The target is a DUF5615 domain-containing protein from Pedobacter.

Target sequence: MNNWEIWTDTNISPIIAKWLSEYTNFKTKSSFSLNLHSVDDFTIFRMAQIKKNVIIISKDSDFKELIDWFGAPPKLILIKFGNCSNKLFWQKLEPKINSALEVLLNKKEEVNVISIT

Starting binder sequence: MKIDLEKLDKEQLKRIIKESDKPNAYRALLYLYMYVKRNGKSEILEELKKIMRKNPDQFRKVWKEMIEEEEEQ

This is the structural model for those sequences.
């Protein structure tokens, strides 16, 4: 049930990936730990499609466009709140993340993209 | 025939589609889309998206084939 892993985009601090790994039941990797911090969104998306069970967390709507074109996987949590400290970022993310993950992984209704505001 | 990416326009895109074998044309357009998106040429990107929207299933098929090729490596 937890063979999905979370990839956080370059614009999200690696400390958020650490906190996600501690707070959720999902293995969470930052783009820095994946050595993807200098790689374009298209290549990241292609690698996520090969891996299959990937949820991307990103501030960038380009991943939503790619899912609309080429389909899931990967799935996407799109962060809509603006730039802020890591503490404030986590305060906004933490209360919503587990329910967002449950919705994305619900097999009865296929939801591929959730925005968190 | 060589494609000048700095001078790429709508008429060149139509010519590429017409002059390529159909499977090769869709693959070439996907590589061009990747290049244009990476290099931030927004006007050309919108024209490419219009072309891709006319045959979306063909581009999805080619994309799936490319992913399957990489899985086998």
């Amino acid at each position: 049930m937890n063979n999905w892993e979370i990839w956080t985009d370059t614009n999200i601090s690696p400390i958020i990936a650490k906190w996600l790994s501690e707070y959720t039941n999902f293995k969470t990797k930052s783009s820095f730990s994946l050595n993807l911090h200098s790689v374009d969104d298209f290549t990241i998306f292609r690698m996520a499609q090969i891996k299959k069970n990937v949820i991307i967390i990103s501030k960038d709507s380009d991943f939503k466009e790619l899912i609309d074109w080429f389909g899931a996987p990967p799935k996407l949590i799109l962060i809509k709140f603006g730039n802020c400290s890591n503490k404030l970022f986590w305060q906004k993310l933490e209360p919503k993340i587990n329910s967002a993950l449950e919705v994305l992984l619900n097999k009865k209704e296929e939801v591929n993209v959730i925005s968190i505001t | 025939m060589k494609i000048d990416l700095e001078k790429l326009d709508k008429e060149q895109l139509k010519r590429i589609i017409k002059e390529s074998d159909k499977p090769n044309a869709y693959r070439a357009l996907l590589y061009l889309y990747m290049y244009v998106k990476r290099n931030g040429k927004s006007e050309i990107l919108e024209e490419l998206k219009k072309i891709m929207r006319k045959n979306p299933d063909q581009f999805r098929k080619v994309w799936k084939e490319m992913i399957e090729e990489e899985e086998e490596q």

Every structure and binding verdict here comes from a computed model of the interface, not from measurement.

What happens when the starting binder, our first reference, has tyrosine 33 changed to lysine and lysine 49 to tyrosine?

Prediction: The pair is predicted to impair binding. Neither the reference nor the mutant can be placed reliably on the target, so contacts cannot explain the difference. The starting binder remains the reference.

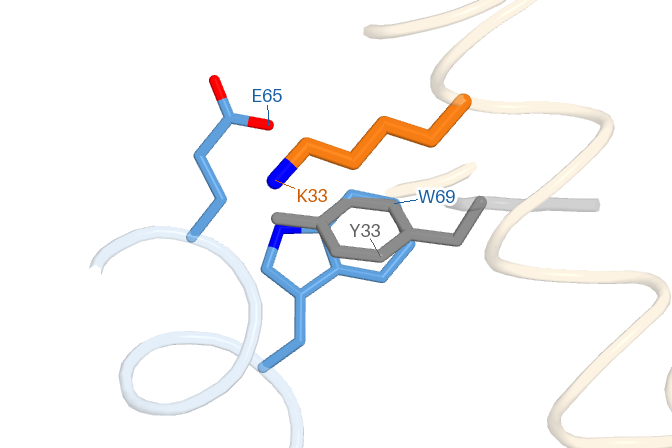
Tyrosine 33 to lysine near target Glu65 and Trp69, with the old binder overlaid on the new pose, the old side chain gray, the new one orange and target residues blue. Each close-up shows one of several predicted models, with close polar atoms joined by dashes; a bond that most other predictions lack is treated as absent in the text.

What if the binder instead takes lysine 49 to histidine, tryptophan 63 to leucine and glutamate 71 to alanine?

Prediction: These changes are also predicted to impair binding, and they are dropped. One lies in helix 3 and two in helix 4, but with no dependable model of either complex, their roles are unclear.

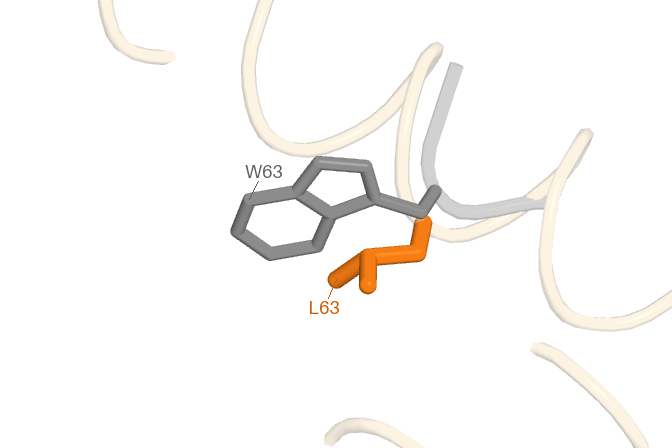
Tryptophan 63 to leucine, with the old binder overlaid on the new pose and no target residue near enough to draw.

How does the binder fare with arginine 38 to alanine and lysine 49 to histidine?

Prediction: This mutant is predicted to improve binding greatly, and it becomes the reference. The binder now has a well-defined position, with its His49, in helix 3, against target Trp69 and its Ala38, in helix 2, just grazing target Asp40. Histidine offers a flat ring that may suit the broad face of a tryptophan. However, the previous mutant also carries His49, so that residue does not guarantee a gain, and neither change can take sole credit.

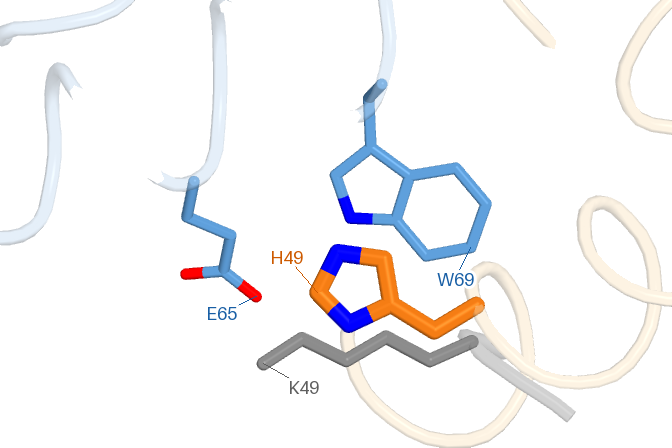
Lysine 49 to histidine, beside target Glu65 and Trp69.

What follows from changing leucine 30 to alanine and arginine 60 to tyrosine in this reference?

Prediction: Binding is predicted to be severely impaired, so the reference stays. Binder Leu30 and Arg60 both lie against target Phe70, and Arg60 also hydrogen bonds to the backbone of target Asp68 and Trp69. The mutant has no reliable placement. Alanine probably covers less of the phenyl ring, while tyrosine cannot reproduce arginine's spread of hydrogen bond donors.

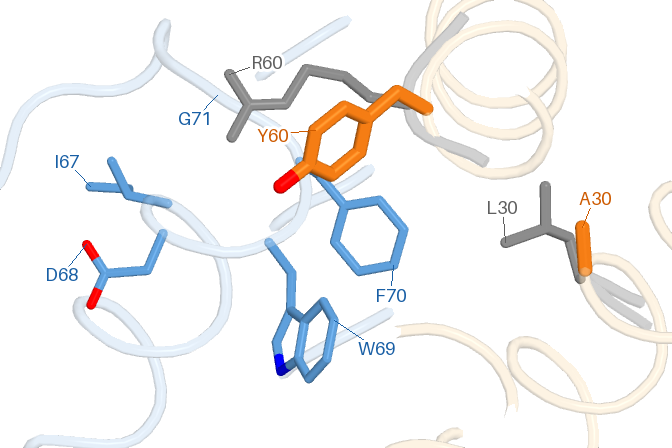
Arginine 60 to tyrosine and leucine 30 to alanine, overlaid on the earlier pose near target Asp68, Trp69 and Phe70.

How do methionine 34 to leucine and lysine 64 to methionine affect the binder?

Prediction: Together they are predicted to impair binding sharply, and neither is kept. In the reference, Met34 in helix 2 rests on target Phe42, whereas Lys64 makes no lasting contact. Branched leucine may fit that ring less well than flexible methionine, but the mutant's position is too uncertain to check this, and the second change may contribute.

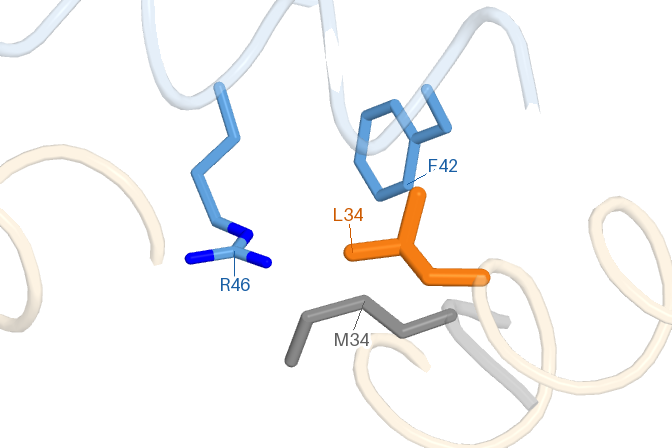
Methionine 34 to leucine, overlaid on the earlier pose beside target Phe42 and Arg46.

What is the effect of changing the binder's lysine 37 to tyrosine and tryptophan 63 to arginine?

Prediction: This combination is predicted to impair binding greatly and is set aside. Binder Lys37 forms a salt bridge with target Asp41 and touches Phe42. Binder Trp63 spans target Phe42, Arg46 and Phe70 and hydrogen bonds to Gln49. No clear complex emerges for the mutant, plausibly because it loses a large ring and brings a positive charge near target Arg46.

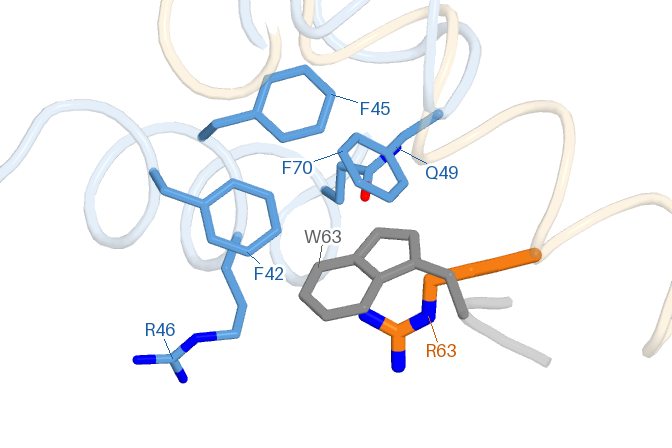
Tryptophan 63 to arginine, overlaid on the earlier pose among target Phe42, Arg46, Gln49 and Phe70.

What about isoleucine 67 to phenylalanine and glutamate 71 to arginine, both in the binder's helix 4?

Prediction: A large impairment of binding is predicted, leaving the reference as it is. Binder Ile67 nestles against target Arg46, Gln49 and Ile50, while binder Glu71 touches target Ile50 and pairs with Lys52. The mutant cannot be positioned with confidence. Phenylalanine may crowd the site, and arginine would put like charges where the salt bridge stands.

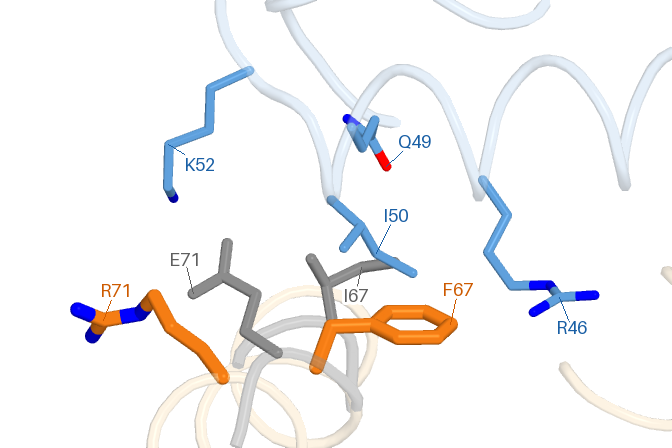
Isoleucine 67 to phenylalanine and glutamate 71 to arginine, overlaid on the earlier pose near target Arg46, Gln49, Ile50 and Lys52.

Where do histidine 49 to arginine and tryptophan 63 to threonine leave the binder?

Prediction: They are predicted to impair binding heavily and are discarded. The binder gives up both the ring that meets target Trp69 and the one that bridges target Phe42 and Phe70, and its placement becomes uncertain. Threonine seems too small to stand in for tryptophan, although the two changes are not tested separately.

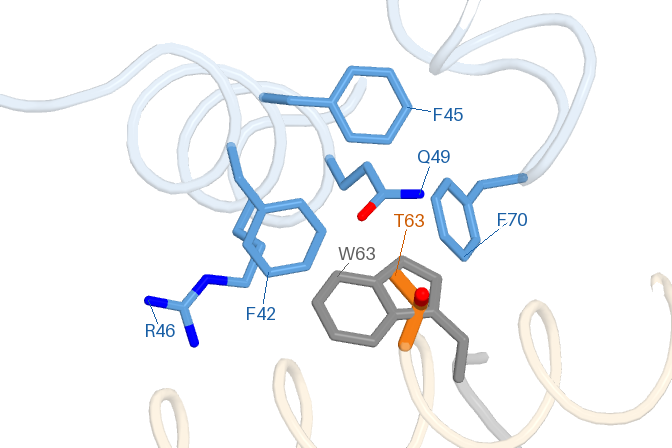
Tryptophan 63 to threonine, with target Phe42, Phe45, Arg46, Gln49 and Phe70.

How does the binder respond to glutamine 12 to isoleucine, lysine 37 to tyrosine and proline 56 to lysine?

Prediction: The trio is predicted to improve binding, and all three enter the reference. Binder Tyr37 trades a salt bridge for broader contact with target Asp40, Asp41, Phe42 and Leu66. Unlike the proline, binder Lys56 engages the target, hydrogen bonding to the Asp68 backbone and lying along Trp69. Binder position 12 makes no stable contact either way. The added coverage probably explains the gain, and it suggests that Arg63 is the main liability in the earlier Tyr37 mutant.

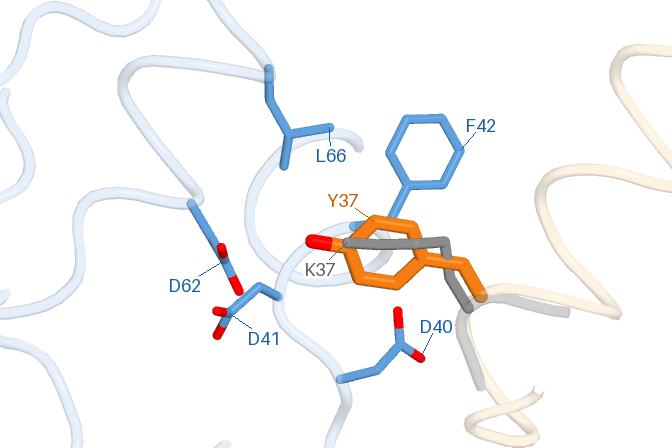
Lysine 37 to tyrosine, with target Asp40, Asp41, Phe42 and Leu66.

What comes of changing the binder's arginine 53 to tryptophan, arginine 60 to histidine and glutamate 70 to isoleucine?

Prediction: Binding is predicted to be greatly impaired, and the reference holds. Binder Arg53 lies on target Trp69, binder Arg60 bonds to the target backbone there, and binder Glu70 forms a salt bridge with target Arg46. The mutant finds no convincing position. Histidine may be too short to reach the backbone, and isoleucine cannot form a salt bridge.

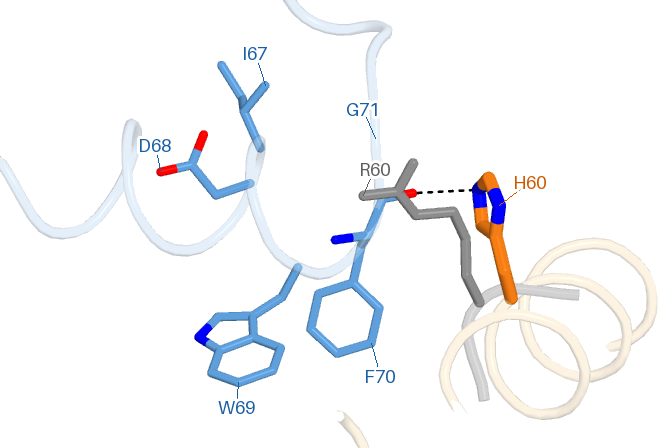
Arginine 60 to histidine, near target Asp68, Trp69 and Phe70.

What if the binder's methionine 52 goes to glutamate and lysine 56 to aspartate?

Prediction: The changes are predicted to impair binding severely and are not retained. Binder Met52 covers target Trp69 and Phe70, and binder Lys56 donates a hydrogen bond to the target's Asp68 backbone. The mutant yields no trustworthy complex. A likely reason is that glutamate is costly to bury against aromatic rings, while aspartate lacks lysine's donor group.

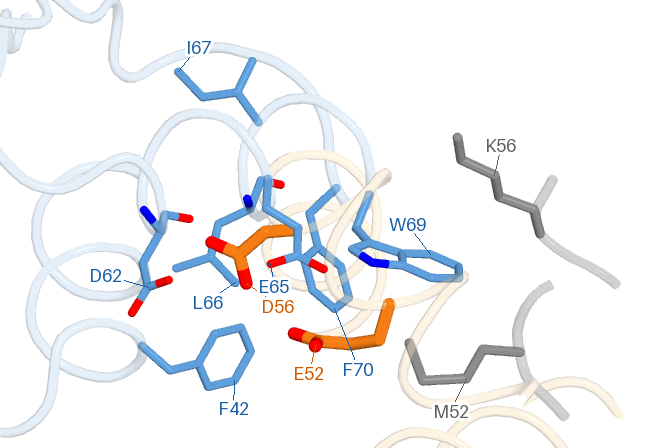
Methionine 52 to glutamate and lysine 56 to aspartate, overlaid on the earlier pose near target Glu65, Leu66, Trp69 and Phe70.

How does a binder with methionine 34 to glutamine and glutamate 71 to tyrosine compare?

Prediction: This mutant is predicted to impair binding and is left behind. Binder Gln34 still touches target Phe42 and now hydrogen bonds to Arg46, where methionine simply rests against it. Binder Ala38 also gains contact with target Asp40. Binder Tyr71 stays on target Ile50 but loses the salt bridge to Lys52. These mixed shifts give no clear cause, though polar glutamine may suit the phenyl ring less well.

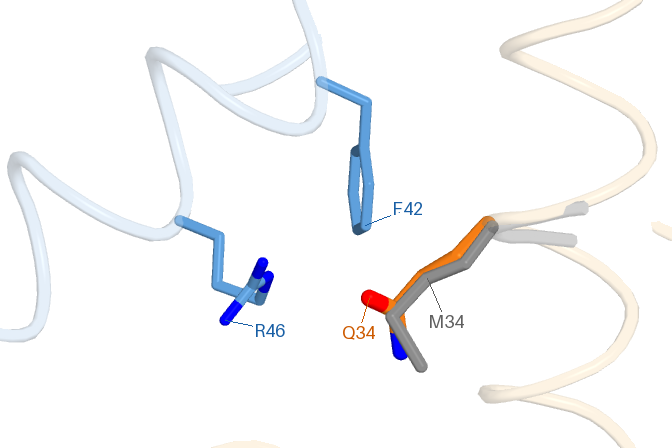
Methionine 34 to glutamine, beside target Phe42 and Arg46.

What do arginine 53 to methionine and arginine 60 to isoleucine do for the binder?

Prediction: They are predicted to impair binding, so both arginines stay. Binder Met53 still meets target Trp69, and binder Ile60 touches target Trp69 and Phe70, but its side chain cannot hydrogen bond to the backbone. Binder Lys56 also loses its backbone bond, and binder Leu30 and Met52 lose contact with target Phe70. This suggests that Arg60 helps hold the neighboring contacts in register.

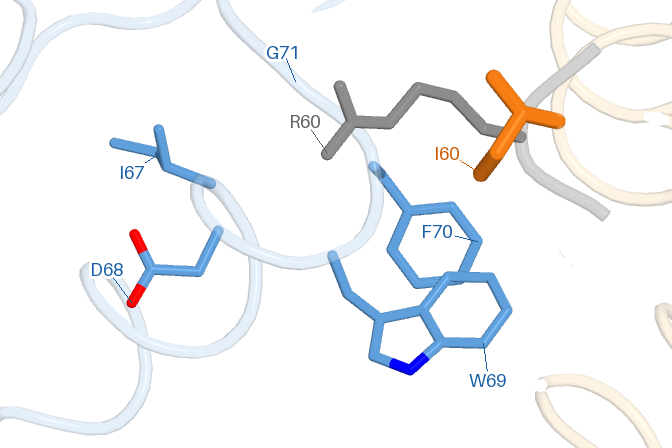
Arginine 60 to isoleucine, near target Asp68, Trp69 and Phe70.

What results when the binder takes methionine 34 to tyrosine and tryptophan 63 to tyrosine?

Prediction: Impaired binding is predicted, and the reference is unchanged. Both tyrosines keep the partners of the residues they replace, including the hydrogen bond from binder position 63 to target Gln49. Farther along helix 4, however, binder Ile67 loses target Gln49 and Ile50, and binder Glu70 loses Ile50 too. Differently shaped rings may preserve local contacts while shifting the rest of the helix.

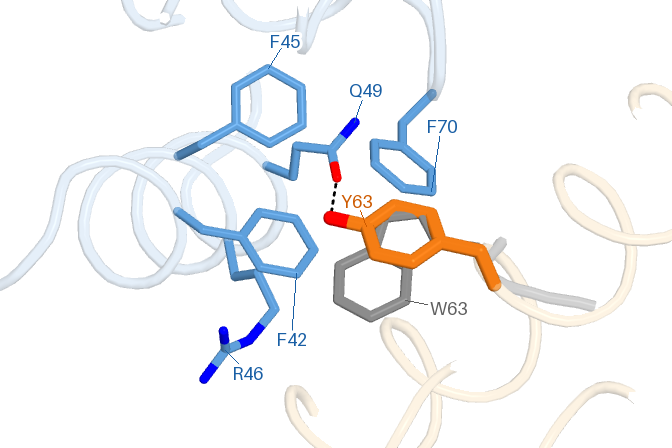
Tryptophan 63 to tyrosine, among target Phe42, Arg46, Gln49 and Phe70.

How do valine 36 to alanine and glutamate 71 to alanine play out in the binder?

Prediction: The two are predicted to improve binding, making this mutant the reference. Binder position 36 has no persistent target contact before or after. Binder Ala71 gives up the salt bridge to target Lys52 and only brushes Ile50. The contacts do not explain the gain, but that salt bridge appears dispensable here.

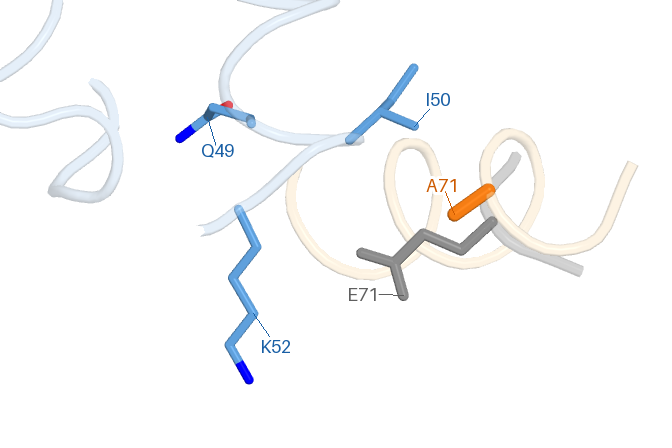
Glutamate 71 to alanine, with target Gln49, Ile50 and Lys52.

What happens with the binder's alanine 38 changed to lysine and arginine 53 to lysine?

Prediction: Binding is predicted to stay about the same, and the reference is retained. Binder Lys38 makes fuller contact with target Asp40, binder Lys53 takes over arginine's place on target Trp69, and binder Met1 picks up target Met47. Extra contacts evidently need not bring a net benefit.

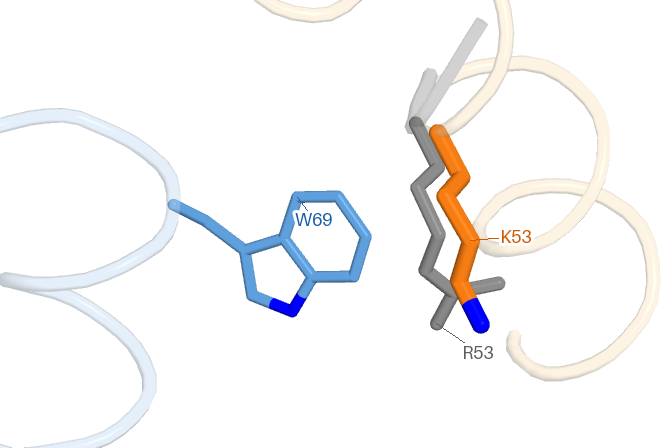
Arginine 53 to lysine, beside target Trp69.

How does the binder do with alanine 38 to serine and histidine 49 to asparagine?

Prediction: These changes are predicted to impair binding greatly, and both are dropped. Binder Ser38 gains a hydrogen bond to target Asp40, and binder Asn49 gains one to target Trp69 while staying against it. Meanwhile, binder Leu30 loses target Phe70. The new bonds may not repay the cost of taking polar groups out of water, or make up for the missing histidine ring.

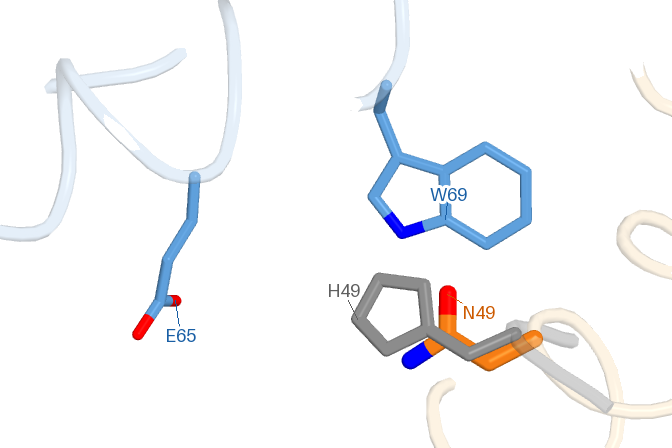
Histidine 49 to asparagine, beside target Glu65 and Trp69.

What about methionine 52 to phenylalanine, lysine 56 to arginine and glutamate 70 to tyrosine in the binder?

Prediction: The set is predicted to impair binding and is not adopted. Binder Phe52 meets target Trp69 and Phe70 as methionine does. Binder Arg56 keeps the bond to the target's Asp68 backbone but leaves Trp69, and binder Tyr70 keeps target Ile50 but forfeits the salt bridge to Arg46. Either loss could matter.

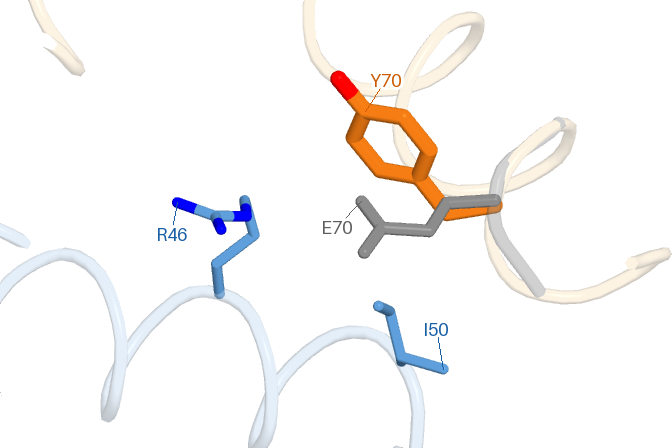
Glutamate 70 to tyrosine, with target Arg46 and Ile50.

What is the effect of the binder's tyrosine 33 going to phenylalanine and glutamate 70 to aspartate?

Prediction: The pair is predicted to impair binding sharply, so the reference stands. Binder Phe33 still lies against target Phe42 and Phe70, and binder Asp70 still pairs with target Arg46 and touches Ile50. Only a hydroxyl and a methylene group are removed, and the contacts do not account for so large an effect.

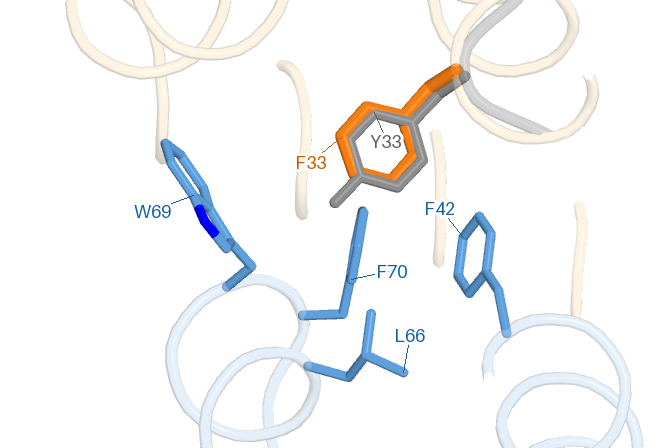
Tyrosine 33 to phenylalanine, among target Phe42, Leu66, Trp69 and Phe70.

The best design overall is the current reference, which has a confidently modelled interface and is predicted to improve binding greatly over the start. It carries glutamine 12 to isoleucine, valine 36 to alanine, lysine 37 to tyrosine, arginine 38 to alanine, lysine 49 to histidine, proline 56 to lysine and glutamate 71 to alanine.

Final binder sequence: MKIDLEKLDKEILKRIIKESDKPNAYRALLYLYMYAYANGKSEILEELHKIMRKNKDQFRKVWKEMIEEEAEQ

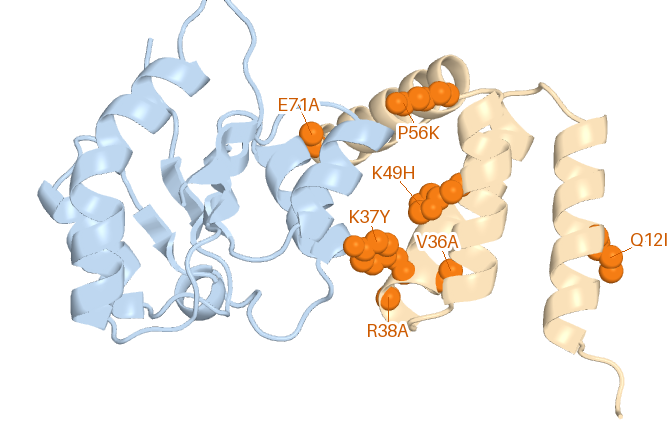
The whole final complex, with the target pale blue, the binder pale orange and side chains that differ from the start as orange spheres.

The predictions favor a binder that covers the target's aromatic Phe42, Trp69 and Phe70 and makes polar contacts around them. Because every mutant combines changes, the preferences at single positions are inferences. In binder helix 2, the favored residues are nonpolar or aromatic: Leu30 on target Phe70, Met34 and Tyr37 on target Phe42, and Tyr33 on both. In helix 3, the ring of His49, the uncharged Met52 and a long side chain such as arginine or lysine at position 53 gather around target Trp69.

In binder helix 4, the predictions favor the long hydrogen bond donors Lys56 and Arg60 for the target backbone at Asp68 and Trp69. They also favor a broad Trp63 between target Phe42 and Phe70, an aliphatic Ile67 beside target Ile50, and Glu70 opposite target Arg46. Alanine suffices at binder positions 38 and 71. The models argue against acids at binder positions 52 and 56, against replacing Arg60 or Trp63, and against assuming that an extra hydrogen bond or a similar side chain makes a change safe.